How can an antibody grip a surface that mixes charges of both signs, small polar groups and a few hydrophobic side chains? This site on the protein translation factor SUI1 homolog from Megamimivirinae combines strands bearing isoleucine, serine and glutamine with loops bearing tyrosine, arginine, lysine and aspartate. A binder must cover the nonpolar parts while supplying partners for the polar groups it removes from water.

Target sequence: MLNRIIYDPFNDGLDTEQHFEKIHIKTKQRTKTKSITIIENIPEKIDLKLFLKKLKYTFHCSGSIQQNYDDDSKFIQLSGDHRELVKNFLIKNSIVKESNIVMHGY

Starting antibody Fv: VH: QVQLVQSGAEVKKPGASVKVSCKASGYTFTSFPIHWVRQAPGQGLEWMGYIIPKKGKTKYNEKFRGKATMTSDTSASTAYMELSSLRSDDTAVYYCARIEEYTNLFEYWGQGTTVTVSS VL: DIVMTQSPSTLSASVGDRVTITCKASQDISENLAWYQQKPGKAPKLLISDADDLESGVPSRFSGSGSGTEFTLTISSLQPDDFATYFCQQGNEIPLTFGQGTKLEIK

This is the structural model for those sequences.
């Protein structure tokens, strides 16, 4: 059923991640005491609702699926600074390669 | 400091149109959408939609599709909202507003423009 | 659309009272909730962002709490300047929606 969606005729012997947009993980300090984690460019193959549910459970935080005004793309926002935890989660679960994750510090 | 300054009050007859302006200062106008919110007399607040000045992209609350037209002039740092085919129930205060950077919560508001539609 | 239901619609209280206003969302909005104060003839003023973050310059007698579907605004010791209408607003998804408002009357 899903094999039609994931078929890529250029996948044979090439670095298949060259056409893959990188996932951006960043944090913002919203107030003196409150920070958030923002996860952008999540691949369309990933079920955002399920992914958010797993992140909230794993990190014991709140969060939501948000939509960029500029291009209507969706992203995940989590309460608190979970940048490293999100990165490790993505790598540990083989969702993306580390080379396709961009970490931002502020 | 961020400011949103709106055009003055308008009195219109049914069937006319009105164009409300919202001049922004104190930030990069093209970096944030401008939202519009209405408040009918004695009523609560209703979100009408937004415009993204950089691309002119709009999003409307379905309730106001066809009634409101949102535009902007980036060279003047000004957003506009035109209301067409005015009826008496379009009488309200119309606010422009700008969100916080990473929320859809309104940190900055214009002073409001009262539009009165009377026959 | 996410329905925001405030209670009570009108609240009468005396200076020095502790007052609480409740806002319920028809679905989970996480912490994406603002509280506004509006005085007659004025634009709304953001008091509290993200359910519990007090805005700069807002007196500390104001506080917010809640997550998910149920939220409260508390004024710990009511002052004469607090006479106003209060609105909650969800920022979780479009269309953005407001509660119907709570008119706080001093008496």

All structures and effects on binding described here are computed predictions, not laboratory measurements. Numbering is sequential along each chain and follows no antibody scheme. Binder residues carry the prefix VH or VL, and unprefixed residues belong to the target.

In the starting design, VH P33, VH H35, VH Y50, VH I52, VH I99 and VH N104 surround target Y69. VH Y102 lies against K28, I36 and I38, acidic residues pair with R30 and K34, and VL CDR1 hydrogen-bonds along S62 to S64. Each candidate makes one change to the parent, meaning the best design so far.

Is binding gained or reduced with VH P33M?

Prediction: Reduced. In the parent, this CDR1 proline rests against target Y69. The methionine candidate has no reliable pose, so its contacts are unknown, but a long, flexible side chain may fit poorly where a compact ring sits. Proline stays.

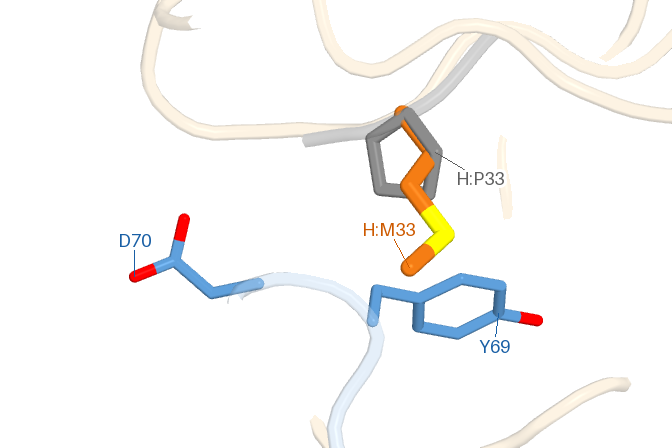
VH P33M laid onto the parent's pose near target Y69 and D70, with the old side chain gray, the new one orange and target residues blue. In every panel, a dashed line is a polar contact in that particular model; the discussion ignores those that don't recur across predictions.

Does VL E31G confer improved recognition of the target?

Prediction: No, recognition worsens. The CDR1 glutamate lies against target S62 and hydrogen-bonds to it. Glycine has no side chain to do either and also loosens the backbone. Either effect could explain the loss, though the candidate cannot be placed with confidence.

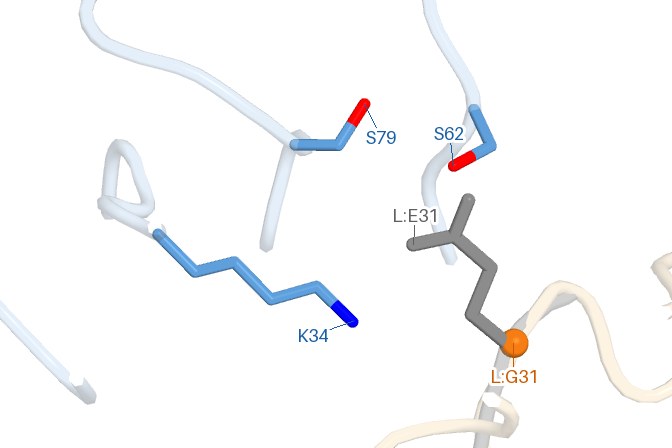
VL E31G laid onto the parent's pose, with target K34, S62 and S79.

Would you keep the VH Y50W candidate or drop it?

Prediction: Drop it; modelled binding suffers badly. The CDR2 tyrosine is part of the wall around target Y69. Tryptophan is also aromatic, but no dependable pose emerges with it, and its larger ring system plausibly crowds the pocket.

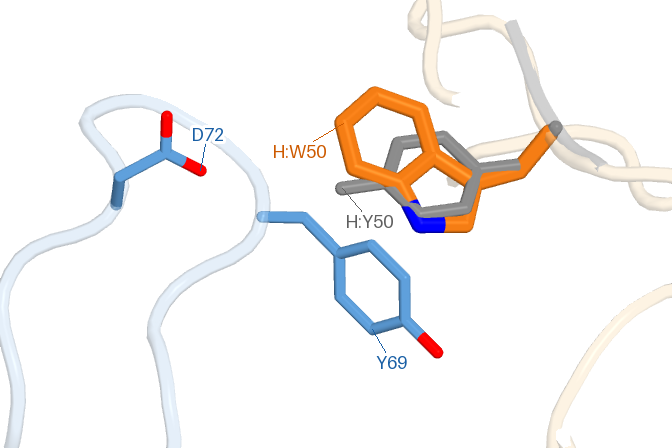
VH Y50W superimposed on the parent's pose, with target Y69 and D72.

Is VH I99P an upgrade?

Prediction: No, a large downgrade. This isoleucine at the start of CDR3 offers a hydrophobic surface to target Y69. Proline shortens that reach, removes a backbone NH and restricts the backbone's angles, so it may disturb both pocket and loop. The resulting pose is uncertain.

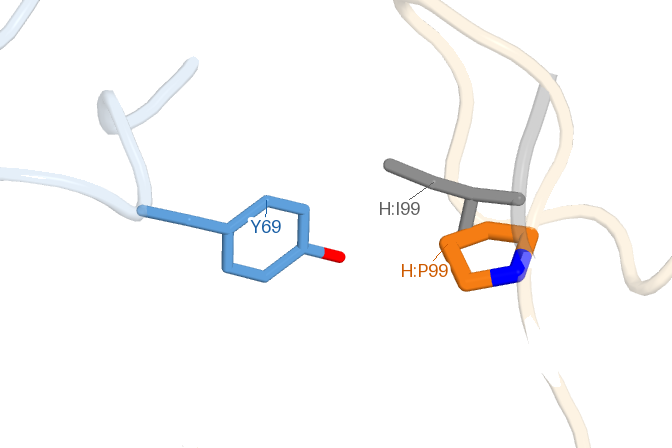
VH I99P beside target Y69.

Would the VL D50Q candidate bind the target less well than the parent?

Prediction: Yes, far less well. The CDR2 aspartate sits against target R30 in a salt bridge, and also makes a backbone hydrogen bond with K34. The candidate gives no trustworthy pose. Glutamine is neutral and longer, which suggests that charge, short reach or both matter here.

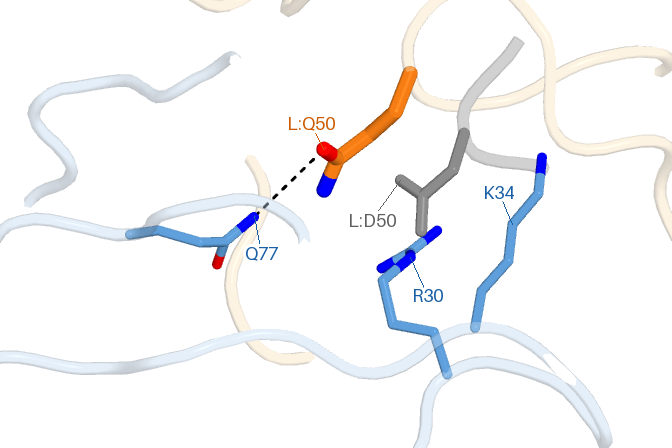
VL D50Q with target R30, K34 and Q77.

Is the VH Y50I candidate an improvement over the parent for binding the target?

Prediction: No, it's a step backward. Isoleucine is hydrophobic but lacks the flat ring that tyrosine presents to target Y69, and its own contacts remain unresolved. Since tryptophan fails too, the position seems to need a particular shape as well as nonpolar surface.

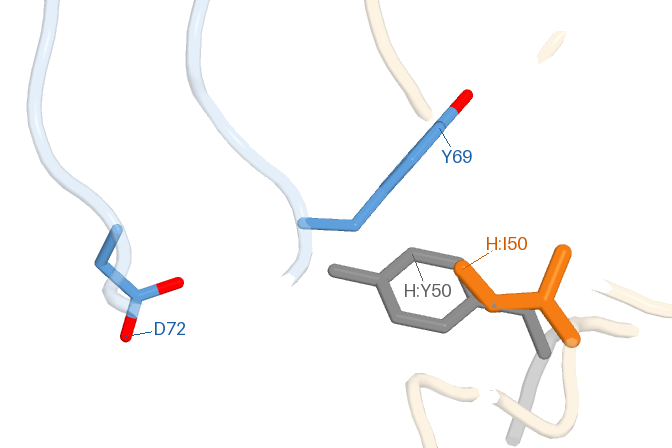
VH Y50I with target Y69 and D72.

Is binding gained or reduced with VH I52V?

Prediction: Gained, by a large margin. Valine, one carbon smaller, keeps this CDR2 position in contact with target Y69, and nearby VH K59 gains a salt bridge with D72. Trimming the side chain may let the target loop settle more closely against CDR2. This candidate becomes the parent.

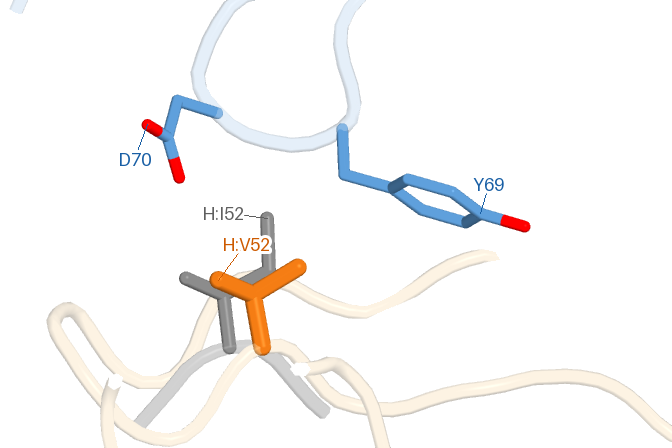
VH I52V with target Y69 and D70.

Does VH Y50W confer improved recognition now that the parent carries VH V52?

Prediction: No, recognition worsens sharply. Exchanging the tyrosine that meets target Y69 for tryptophan again leaves the complex without a credible pose. Whatever room the valine frees, it apparently does not accommodate the larger ring.

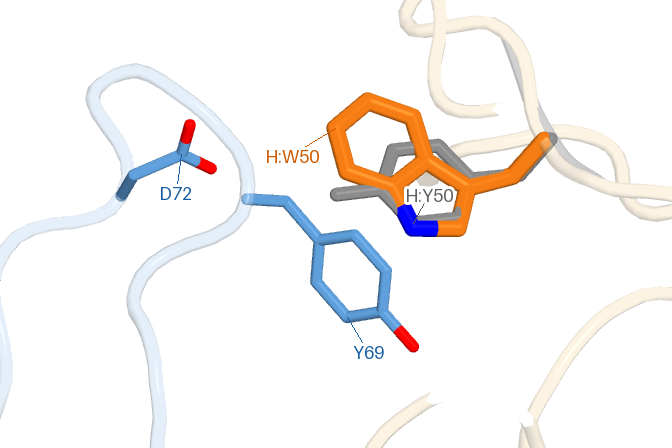
VH Y50W laid onto the parent's pose, with target Y69 and D72.

Would you keep the VH P33D candidate or drop it?

Prediction: Drop it; expected binding suffers greatly. Proline's nonpolar contact with target Y69 gives way to an arrangement too uncertain to read. A carboxylate is costly to bury beside an aromatic ring, and repulsion from target D70 may add to that cost.

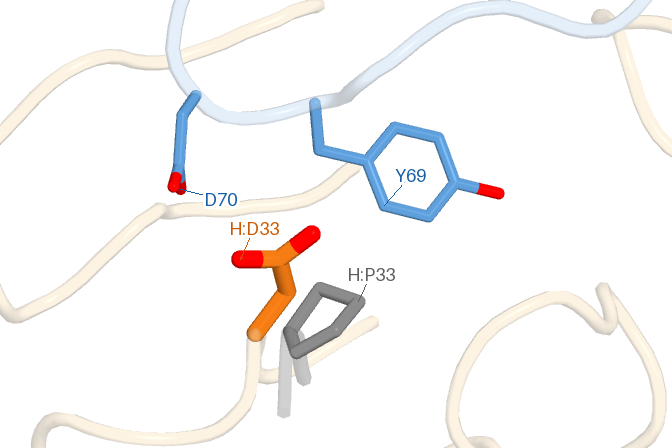
VH P33D with target Y69 and D70.

Is VH Y50R an upgrade?

Prediction: No, a severe downgrade. Arginine could in principle pair with target D72, but no reliable pose supports that idea. The likelier effect is that a flexible, charged chain cannot replace the tyrosine ring against Y69.

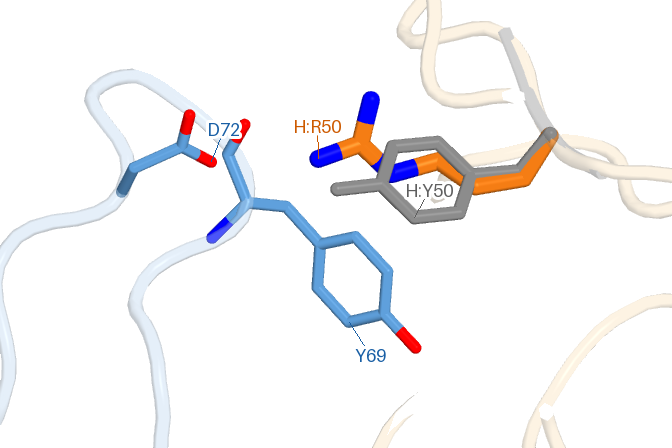
VH Y50R superimposed on the parent's pose, with target Y69 and D72.

Would the VL G91N candidate bind the target less well than the parent?

Prediction: Yes, much less well. Glycine and asparagine at this CDR3 position both only graze target Q66, yet the pose shifts. VH E101 gains packing and a salt bridge with K28, and VH Y102 reaches F75. Meanwhile the salt bridges from VH K59 to D72 and from VL D52 to K34 disappear, as does the hydrogen bond from VL N32 to S64. The added side chain seems to act indirectly, by altering how the binder sits.

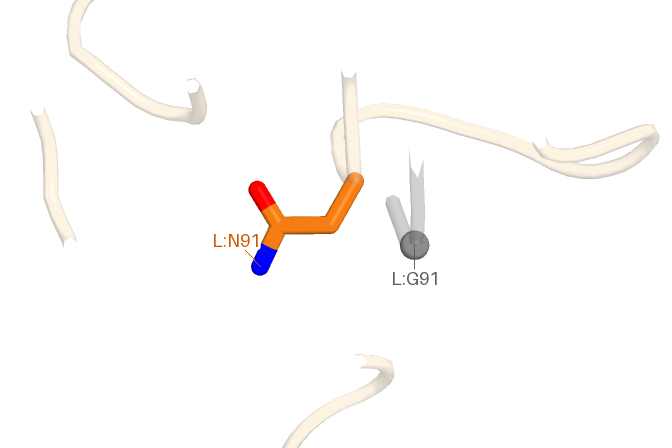
VL G91N, with no target residue close enough to be drawn.

Is the VL G91D candidate an improvement over the parent for binding the target?

Prediction: No, it's a long step backward. The glycine has little contact with target Q66 to lose, and the aspartate candidate has no settled pose, so contacts do not explain the result. The loop may need glycine's small size or backbone freedom.

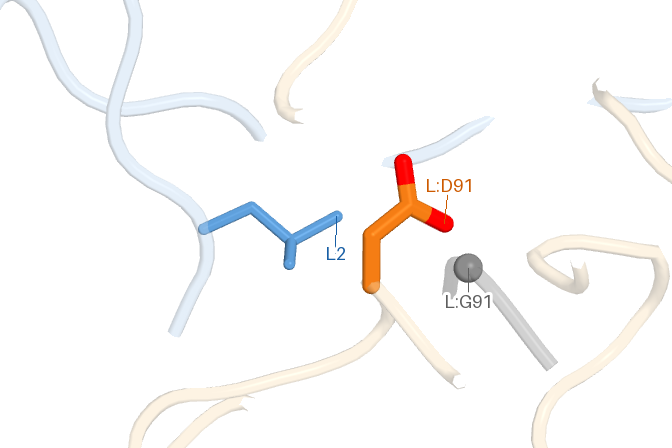
VL G91D with target L2.

Is binding gained or reduced with VL G91L?

Prediction: Reduced. Leucine, like glycine, hardly meets target Q66. Elsewhere, VH Y102 gains a hydrogen bond to K26 and contact with F75 but leaves I36, and VL S30 gains a hydrogen bond to K56. The salt bridges from VH K59 to D72 and from VH E100 to R30 are lost. With polar, acidic and hydrophobic replacements all failing, the trouble is probably the presence of a side chain this large.

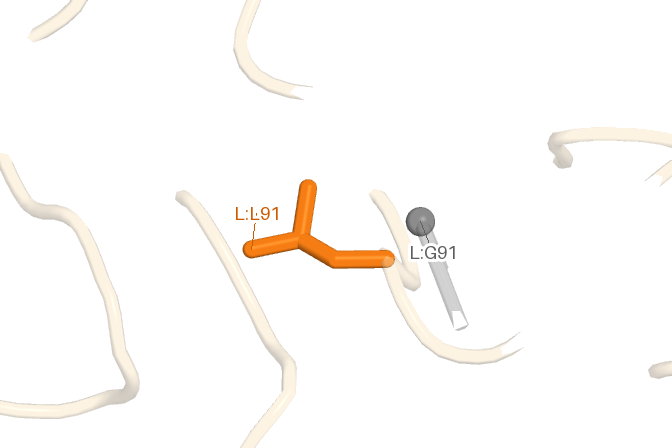
VL G91L, with no target residue near enough to show.

Does VH E100Q confer improved recognition of the target?

Prediction: Yes, recognition improves. The CDR3 glutamate forms a salt bridge with target R30, whereas glutamine hydrogen-bonds to that arginine and lies against it. VL S49 loses its hydrogen bond to R30. Because VL D50 already supplies a countercharge, a neutral amide may serve well here while costing less to remove from water. This candidate becomes the parent.

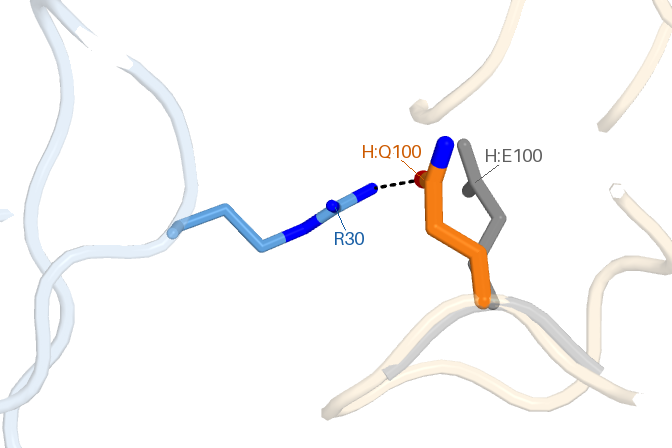
VH E100Q beside target R30.

Would you keep the VH Q100R candidate or drop it?

Prediction: Drop it; modelled binding suffers. Arginine gives up glutamine's hydrogen bond and packing with target R30 and finds no lasting partner, plausibly because like charges repel. VL D50 gains packing against R30, but VH Y102 loses a backbone hydrogen bond with Q77.

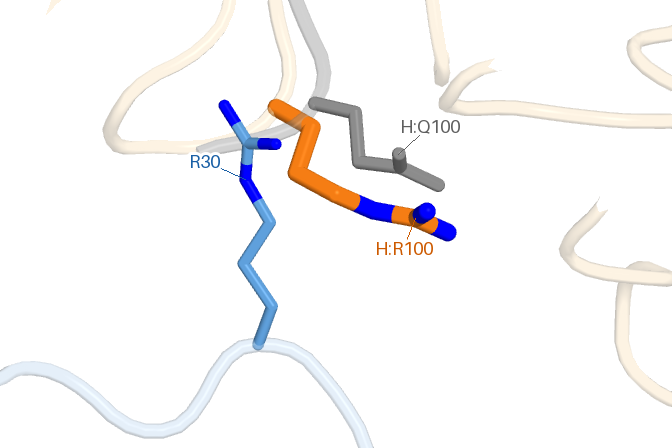
VH Q100R beside target R30.

Is VH T103S an upgrade?

Prediction: No, a major downgrade. This CDR3 threonine presses against target R30, while serine makes no persistent contact. Both have a hydroxyl, so threonine's extra methyl group probably matters, whether by touching the arginine or by steadying the loop.

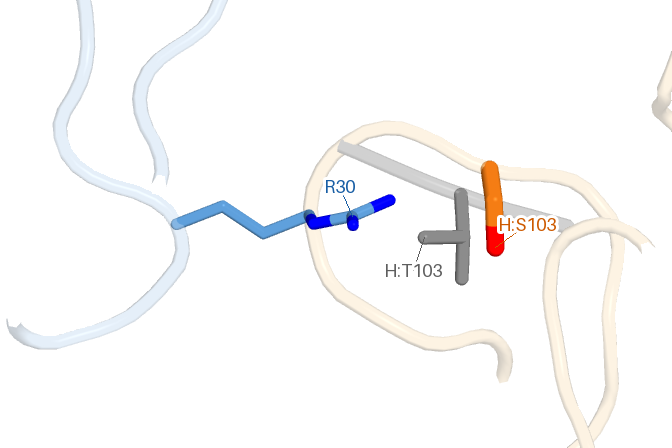
VH T103S beside target R30.

Would the VH P33E candidate bind the target less well than the parent?

Prediction: Yes, far less well. With glutamate in place of the proline that borders target Y69, no convincing pose is found. Both acids do poorly here, but so does neutral methionine, which suggests that losing the compact ring is harmful and that negative charge may compound it.

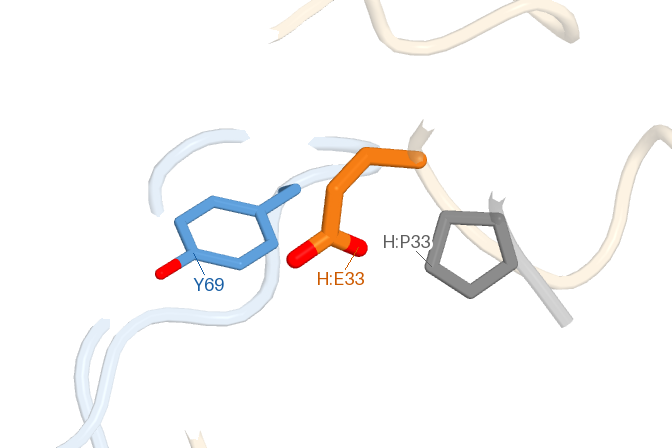
VH P33E beside target Y69.

Is the VL N92Y candidate an improvement over the parent for binding the target?

Prediction: No, it's a step backward. The CDR3 asparagine only brushes target S64, I65 and Q66. Tyrosine settles against S64, but VL N32 loses its hydrogen bond to that serine, perhaps displaced by the ring. New contacts with R30, packing from VH Y102 and a hydrogen bond from VL S49, apparently do not compensate.

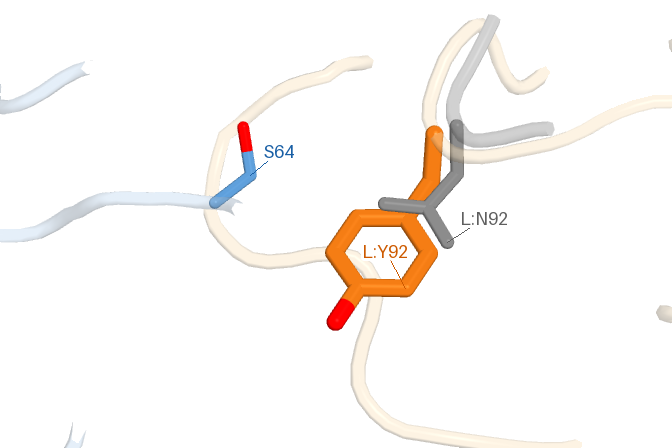
VL N92Y beside target S64.

The best design overall carries VH I52V and VH E100Q. It is predicted to bind far better than the starting design, and its interface is modelled with confidence.

Final sequence: VH: QVQLVQSGAEVKKPGASVKVSCKASGYTFTSFPIHWVRQAPGQGLEWMGYIVPKKGKTKYNEKFRGKATMTSDTSASTAYMELSSLRSDDTAVYYCARIQEYTNLFEYWGQGTTVTVSS VL: DIVMTQSPSTLSASVGDRVTITCKASQDISENLAWYQQKPGKAPKLLISDADDLESGVPSRFSGSGSGTEFTLTISSLQPDDFATYFCQQGNEIPLTFGQGTKLEIK

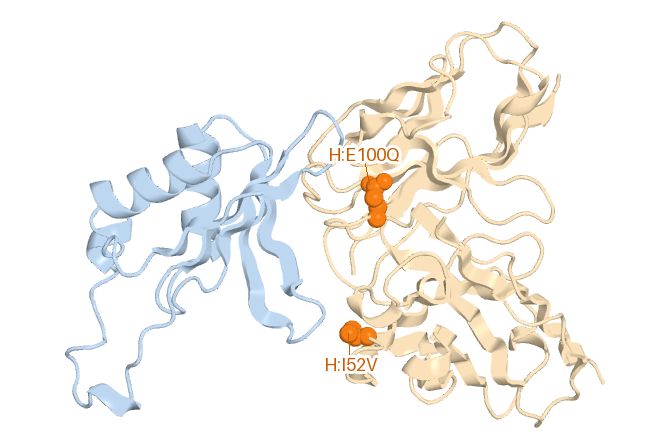
The whole final complex, with the target pale blue, the binder pale orange and the changed side chains, VH V52 and VH Q100, as orange spheres.

The predictions favor a closely fitted pocket for target Y69: proline at VH 33, tyrosine at VH 50, valine in preference to isoleucine at VH 52, and isoleucine at VH 99. VH H35 and VH N104 hydrogen-bond to Y69, while VH K57 and VH K59 pair with D72. Around target R30, they favor a mixture of an acid at VL 50, a neutral amide at VH 100 and threonine at VH 103.

Across the rest of the modelled site, the ring of VH Y102 covers K28, I36 and I38, and the acids VL D52 and VL D53 meet K34, though no candidate tests these positions. The polar residues VL S30, VL E31 and VL N32 hydrogen-bond to G63, S62 and S64 respectively. Glycine at VL 91 and asparagine at VL 92 are preferred to the replacements tried, despite scarcely reaching the target.

The predictions argue against extra bulk or charge in the Y69 pocket, proline at VH 99, a positive charge facing R30, and larger side chains at VL 91 or VL 92. They also disfavor giving up the ring at VH 50, the methyl at VH 103, or the acidic side chains at VL 31 and VL 50.